Side-chain replacements in a minibinder against a bacterial STAS-like protein

The target is a bacterial STAS-like domain-containing protein.

Target sequence: MITVHLVLPKDSSGIAGYQFGKGIYTEQVEPKYLNKSEELTIVFPDFIERVASSFVQGFFSILIEEIGYEEVKKRVNVKMKNNQLVTLFWDRLY

Starting minibinder sequence: HISKEERREMAKEIIEALEEANKRYEERGNREKAIEAKFTIKDVVEDPYDLPRQLLLDILSLIEPFLKSDDPRFKRGSEYAKELLQ

Computed backbone of the complex, before any changes:
């Protein structure tokens, strides 16, 4: 299992942006997640209280292309401030 | 200093620009940019009052290739996104 703690700007509690999300993945996740058959855990900083659809879609865009939408949902675990935010996060991937 | 009502009206113009940009990306077969535009539109529609800096930068990037066209929607959307960045 690979665990990545995301480093995100502290200047707001919400994040958005497709290219921003894609950039976070390529810079912070992709170098550590080389074996795509392993589970991946993404940990958001506790100050993040909202993640917009554009960010989620951009963040997973490369991984979806590589292993497919259903495999992303099966292999990736997300940890956020609380479980309600995790549920909302996954609602943004469709 | 931009009022809440002004932000909503600016967001409407930004959405119009993004919808036209999305159409252009689809016509040209640029699948990823079309997808990016679609979800960017969704974010602006869901929260027109709080457009984060990173989203505004993505909006400008999506519209930029079409600023030289005759369609005034691109210029209006770009100008409003720039104003919100300030």
């Amino acid at each position: 299992m690979i665990t990545v703690h995301l480093v995100l700007p502290k200047d707001s509690s919400g994040i958005a942006g497709y290219q921003f999300g894609k950039g976070i993945y390529t810079e912070q996740v992709e170098p550590k997640y080389l074996n795509k058959s392993e589970e991946l855990t993404i940990v958001f900083p506790d100050f993040i209280e909202r993640v917009a659809s554009s960010f989620v879609q951009g963040f997973f865009s490369i991984l979806i292309e590589e292993i497919g939408y259903e495999e992303v949902k099966k292999r990736v675990n997300v940890k956020m401030k609380n479980n309600q935010l995790v549920t909302l996060f996954w609602d943004r991937l469709y | 200093h931009i009022s809440k009502e002004e932000r909503r009206e600016m967001a409407k113009e930004i959405i119009e620009a993004l919808e036209e940009a999305n159409k252009r990306y689809e016509e040209r077969g640029n699948r990823e940019k079309a997808i990016e535009a679609k979800f960017t539109i969704k974010d602006v529609v869901e929260d027109p009052y709080d457009l984060p800096r990173q989203l505004l930068l993505d909006i400008l990037s999506l519209i930029e290739p079409f600023l030289k066209s005759d369609d005034p929607r691109f210029k209006r959307g770009s100008e409003y996104a720039k104003e919100l960045l300030q």

All structures and binding changes described here come from computational prediction, not from lab measurements.

What happens when the binder's loop residue D47, which forms a salt bridge with the target's R50, gives up its charge in D47→V? Predicted binding is essentially unchanged, and the starting design remains the parent sequence, the best so far, on which each mutant is built and against which it is judged. The valine only grazes R50, so this salt bridge appears dispensable. A new one between the binder's E46 and the target's R92 may offer some compensation.

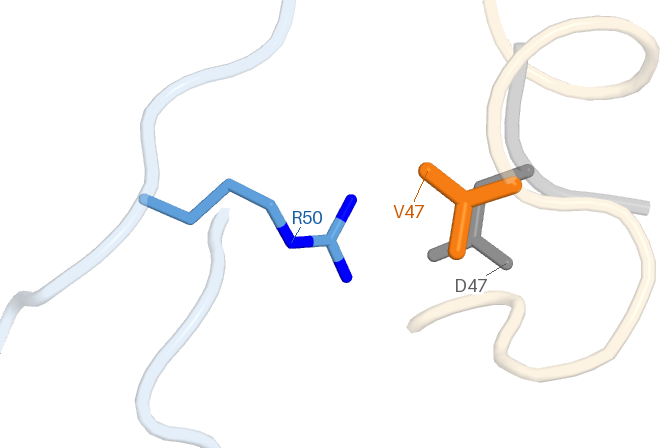
D47→V beside the target's R50, with the old side chain in gray, the new one in orange and the target residue in blue. Only one of the repeated predictions is pictured each time, with dashes for its possible hydrogen bonds; the description keeps to bonds found in a majority of the models.

How does Q54→F + D58→V fare? Both positions are on the binder's third helix, where Q54 rests against the target's F20, and D58 lies against G17 and Q19 while hydrogen bonding to the backbone of Y18 and Q19. The mutant ranks far worse and has no reliable predicted position on the target. Valine cannot accept hydrogen bonds through its side chain as aspartate does, which is a plausible cause, but this mutant cannot separate the effects of its two replacements.

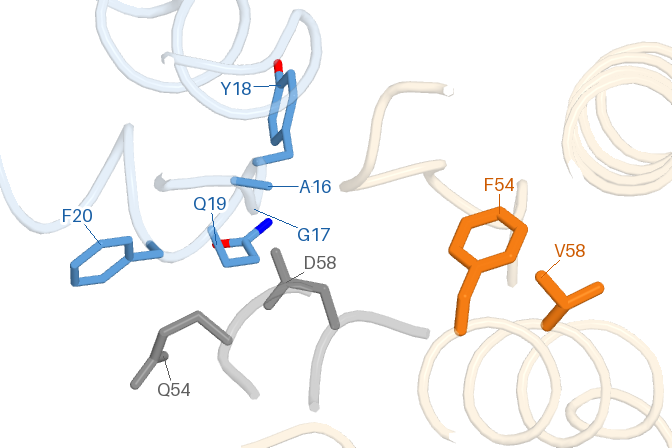
Q54→F + D58→V laid onto the parent's pose, with target residues A16 through F20.

The binder's loop residue D50 also forms a salt bridge with the target's R50. Does lengthening it with D50→E matter? The replacement is predicted to be harmless, though it brings no gain and is not kept. The glutamate finds no lasting partner, and the binder's P52 loses its contact with the target's A16. Again, an individual salt bridge to R50 seems to add little.

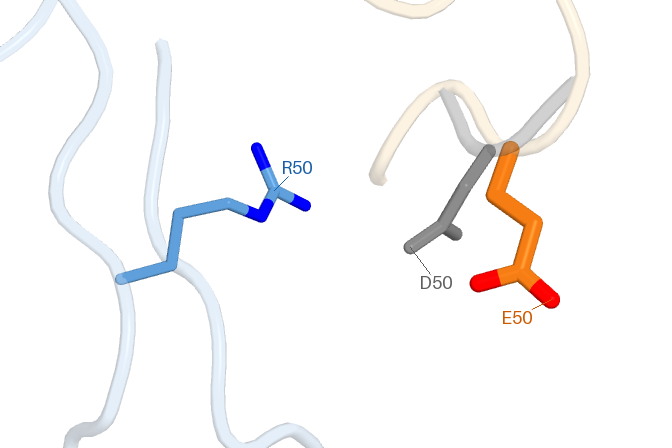
D50→E and the target's R50.

What about the same lengthening on the second helix, D43→E? The binder's D43 sits against the target's A52 and S54, hydrogen bonding to the backbone of S53 and S54 and to the S54 side chain. Predicted affinity falls sharply, and no dependable bound arrangement emerges. The charge is preserved, so geometry is the likely problem. Backbone groups have little freedom to follow a partner, and an extra methylene could push the carboxylate out of register with them.

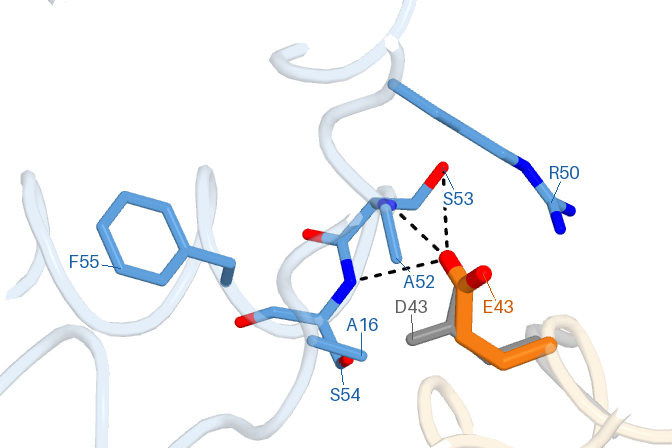
D43→E among target residues A16, R50, A52, S53, S54 and F55.

On the same helix, E36 lies against the target's Y18 and Q19 and hydrogen bonds to Q19. What does an aromatic ring do here, in E36→Y? This mutant ranks far below the parent sequence. Its placement on the target is uncertain, so there are no new contacts to interpret, but a broad, rigid ring may be hard to fit where a flexible side chain lay.

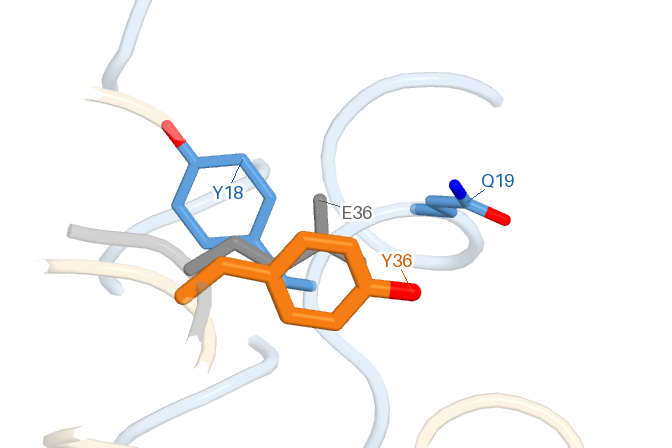
E36→Y with the target's Y18 and Q19.

And what does tyrosine do on the third helix, where L55→Y replaces a leucine touching the target's A16? Predicted binding is reduced. The complex cannot be modelled with confidence, leaving only the inference that a larger, more polar side chain suits this spot less well than leucine.

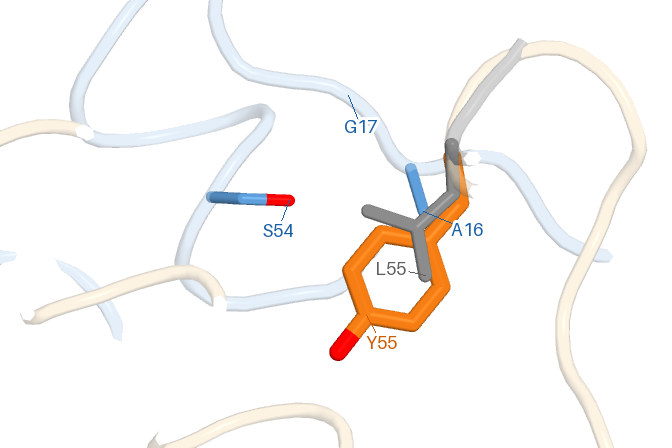
L55→Y near target residues A16, G17 and S54.

Can an amide stand in for the acid that hydrogen bonds to the target's S53 and S54? D43→N keeps roughly the same size while removing the charge. It is predicted to be very harmful, and the binder has no well-defined docking position. S53 and S54 lie at the start of a target helix, where exposed backbone NH groups tend to favor a negative partner. Asparagine also trades an acceptor oxygen for a donor group. Together with D43→E, this suggests that both length and charge matter here.

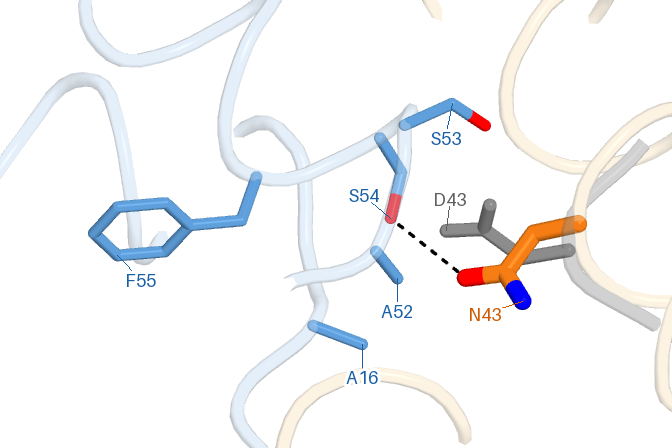
D43→N with target residues A16, A52, S53, S54 and F55.

What follows from E46→S, which shortens a second-helix residue that only brushes the target's R92? The mutant ranks about level with the parent sequence, which stays in place. Serine makes no consistent contact with the target. Elsewhere, the binder's D50 loses its salt bridge to R50 and its P52 parts from A16, further hints that these contacts are peripheral.

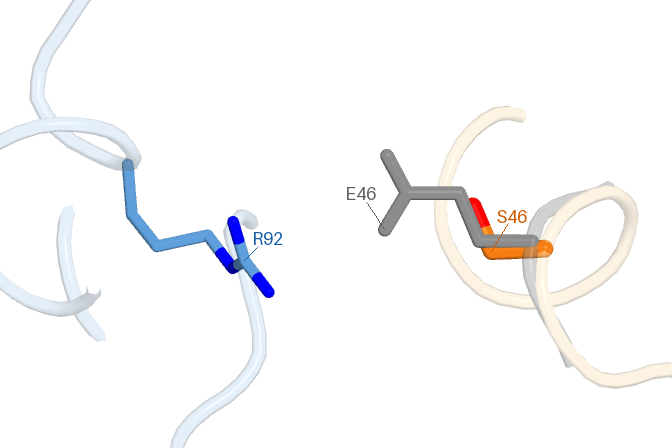
E46→S and the target's R92.

The binder's Q54 leans on the target's F20. How does Q54→E, which adds a negative charge with little change in shape, compare? Predicted affinity rises, and this mutant becomes the parent sequence. E54 leans on F20 just as glutamine did, while the contact between the binder's P52 and the target's A16 drops away. These contacts do not explain the gain, although a longer-range electrostatic effect is possible.

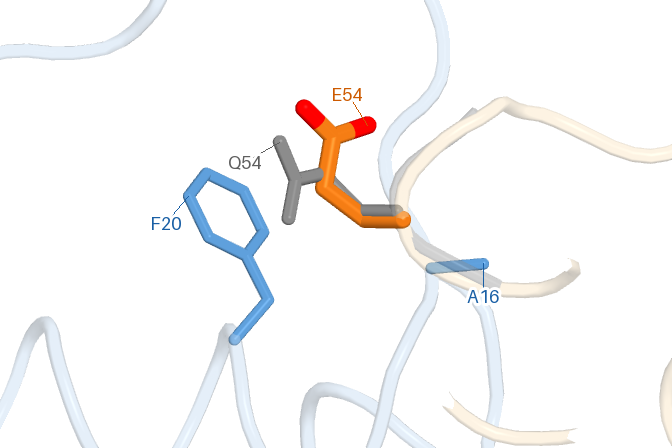
Q54→E beside the target's A16 and F20.

With E54 carried forward, what is the effect of D58→T? The binder's aspartate lies against the target's G17 and Q19 and hydrogen bonds to the backbone of Y18 and Q19. Predicted binding is greatly reduced, with no trustworthy model of the complex. Y18 and Q19 begin another target helix, so D58 probably caps exposed NH groups much as D43 does. Threonine's short, neutral side chain would be a poor substitute for a carboxylate in that role.

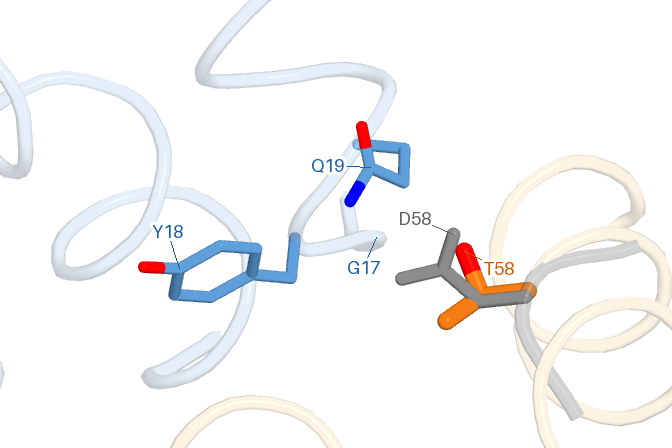
D58→T with target residues G17, Y18 and Q19.

What if those same backbone hydrogen bonds are traded for a large aromatic surface, with D58→W? The mutant ranks far worse and cannot be placed reliably on the target. Tryptophan lacks the acceptor oxygens and may also crowd the end of the helix. These two single replacements make it plausible that losing D58 was enough to sink Q54→F + D58→V, although the effect of that phenylalanine remains unknown.

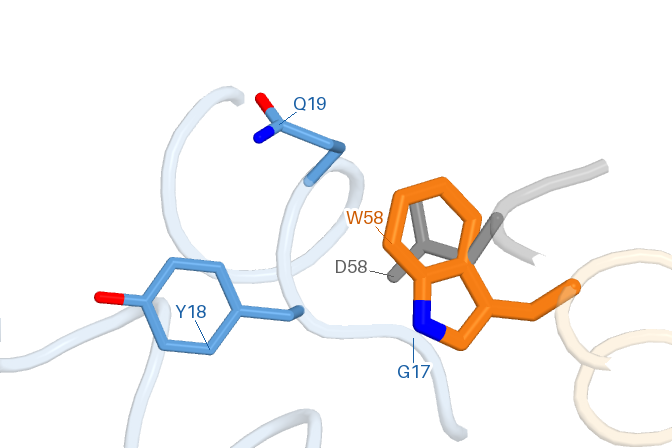
D58→W with target residues G17, Y18 and Q19.

How does a polar side chain of about leucine's size do against the target's A16, in L55→Q? The replacement is predicted to be harmful. Yet Q55 keeps the contact with A16 and adds a hydrogen bond to the target's S54. One reading is that the new bond does not repay the cost of taking an amide out of water. Both this result and L55→Y fit a preference for a moderately sized, nonpolar residue.

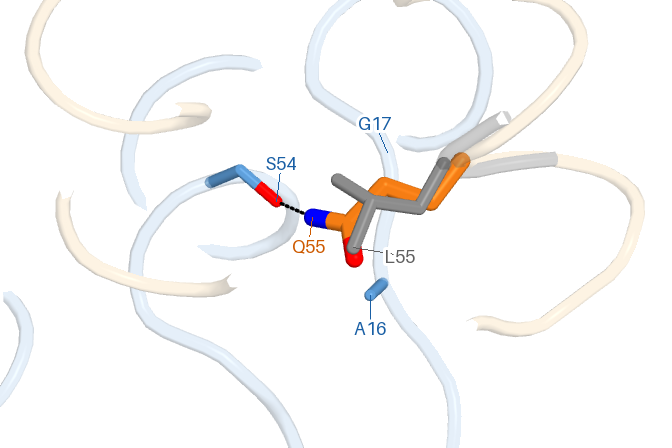
L55→Q near target residues A16, G17 and S54.

What does E36→M do, given that the binder's glutamate touches the target's Y18 and Q19 and hydrogen bonds to the latter? Predicted binding is greatly improved, and M36 joins E54 in the parent sequence. Methionine still lies against Y18 and Q19, without the hydrogen bond. The binder also loses the salt bridge from D47 to R50 and the contact from L55 to A16. A flexible, nonpolar chain probably fits against the Y18 ring without the cost of partly burying a charge. Since tyrosine ranks far worse at this position, shape seems to count along with hydrophobicity.

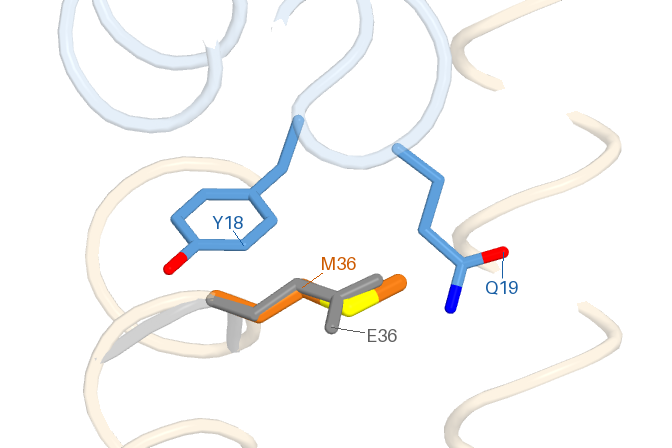
E36→M with the target's Y18 and Q19.

Does K38→R make a difference, exchanging one positive side chain for another at a second-helix position with no persistent target contact? Predicted affinity holds about steady, and the parent sequence keeps its lysine. Arginine does not settle against the target either, which probably explains why the exchange matters so little.

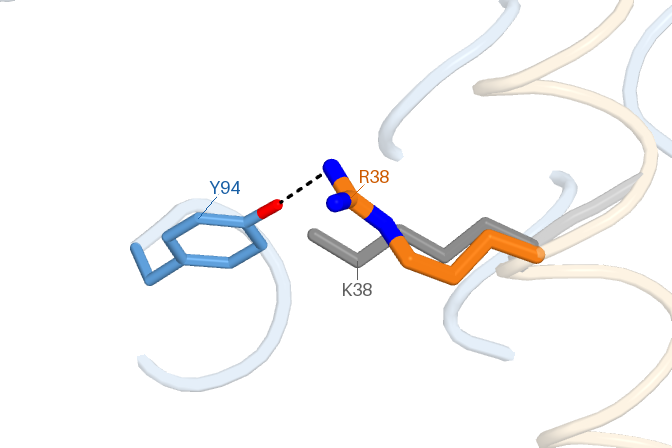
K38→R and the target's Y94.

What comes of F39→Y + P52→A? In the parent sequence, F39 on the second helix lies across the target's S53, S54, Q57 and Y94, while the loop residue P52 hardly reaches A16. The mutant ranks better, and both replacements are carried forward. Y39 stays against S53, S54 and Q57 but leaves Y94, the binder's A52 only skims A16, and its K42 gains a hydrogen bond to the target's S53. Tyrosine may suit this polar patch, or removing proline may let the loop relax. Neither replacement is tested alone, so the gain belongs to the pair.

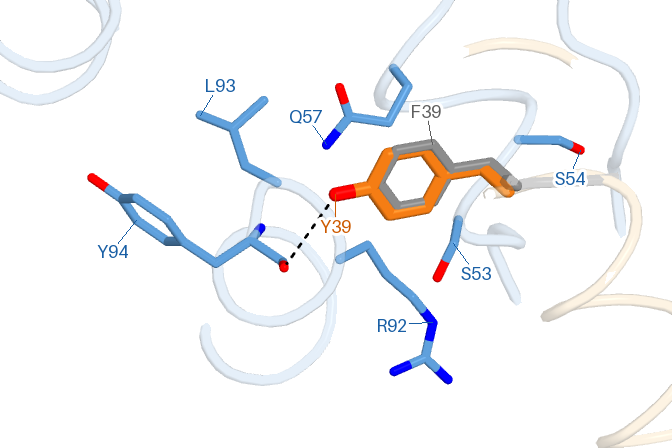
F39→Y among target residues S53, S54, Q57, R92, L93 and Y94.

How does the binder respond to D43→P, which puts proline in place of the aspartate that touches the target's A52 and hydrogen bonds to S53 and S54? Predicted affinity falls steeply, the bound arrangement becomes uncertain, and the parent sequence keeps D43. Proline's side chain can make none of those hydrogen bonds, and its ring may also distort the binder's second helix.

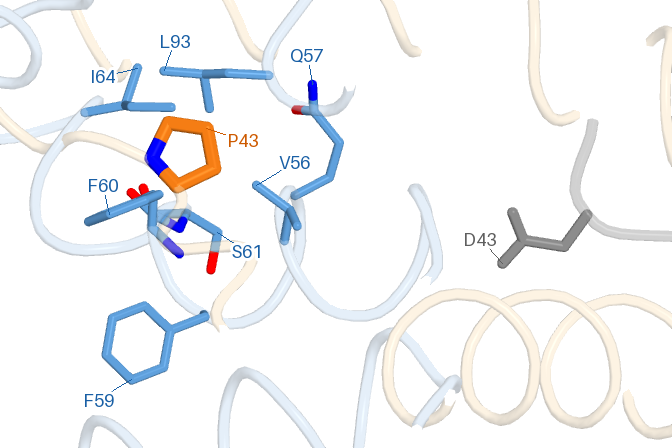
D43→P laid onto the parent's pose, with target residues including V56, Q57, F60 and S61.

The best design overall is E36→M + F39→Y + P52→A + Q54→E. It ranks far better than the starting design, and its interface is predicted with confidence.

Final minibinder sequence: HISKEERREMAKEIIEALEEANKRYEERGNREKAIMAKYTIKDVVEDPYDLARELLLDILSLIEPFLKSDDPRFKRGSEYAKELLQ

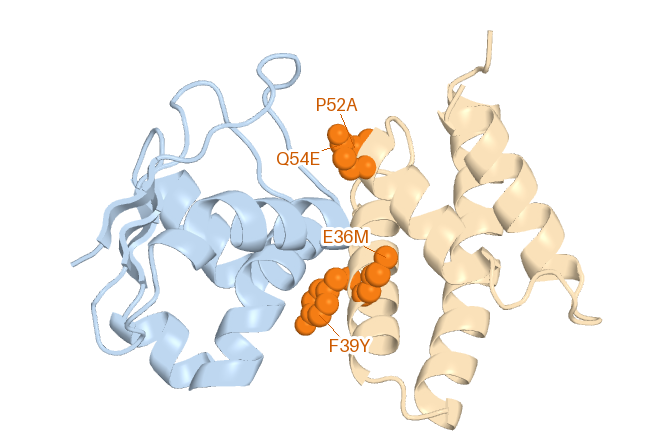
The whole final complex, with the target in pale blue, the binder in pale orange and the side chains that differ from the start as orange spheres.

Against this target, the predictions favor a binder with aspartates at positions 43 and 58, each meeting the backbone at the start of a target helix: D43 at S53 and S54, and D58 at Y18 and Q19. Every mutant that replaces either one ranks far worse, even with residues as similar as glutamate or asparagine at 43.

Around those anchors, the predictions favor flexible, nonpolar methionine at binder position 36 against the target's Y18 and Q19, and glutamate at 54 beside F20. An aromatic ring at 39 covers the target's S53, S54 and Q57, with tyrosine favored when paired with alanine at binder position 52. The binder's E32 hydrogen bonds to Y18 and forms a salt bridge with K22, and its K42 hydrogen bonds to S53, though no mutant tests how much either contributes.

The predictions argue against tyrosine at binder position 36, and against tyrosine or glutamine in place of L55. They are largely indifferent to the replacements tried at 38, 46, 47 and 50, including those that break a salt bridge to the target's R50. Predicted binding seems to depend much more on precisely placed carboxylates at the target's backbone and a well-fitting nonpolar side chain beside Y18.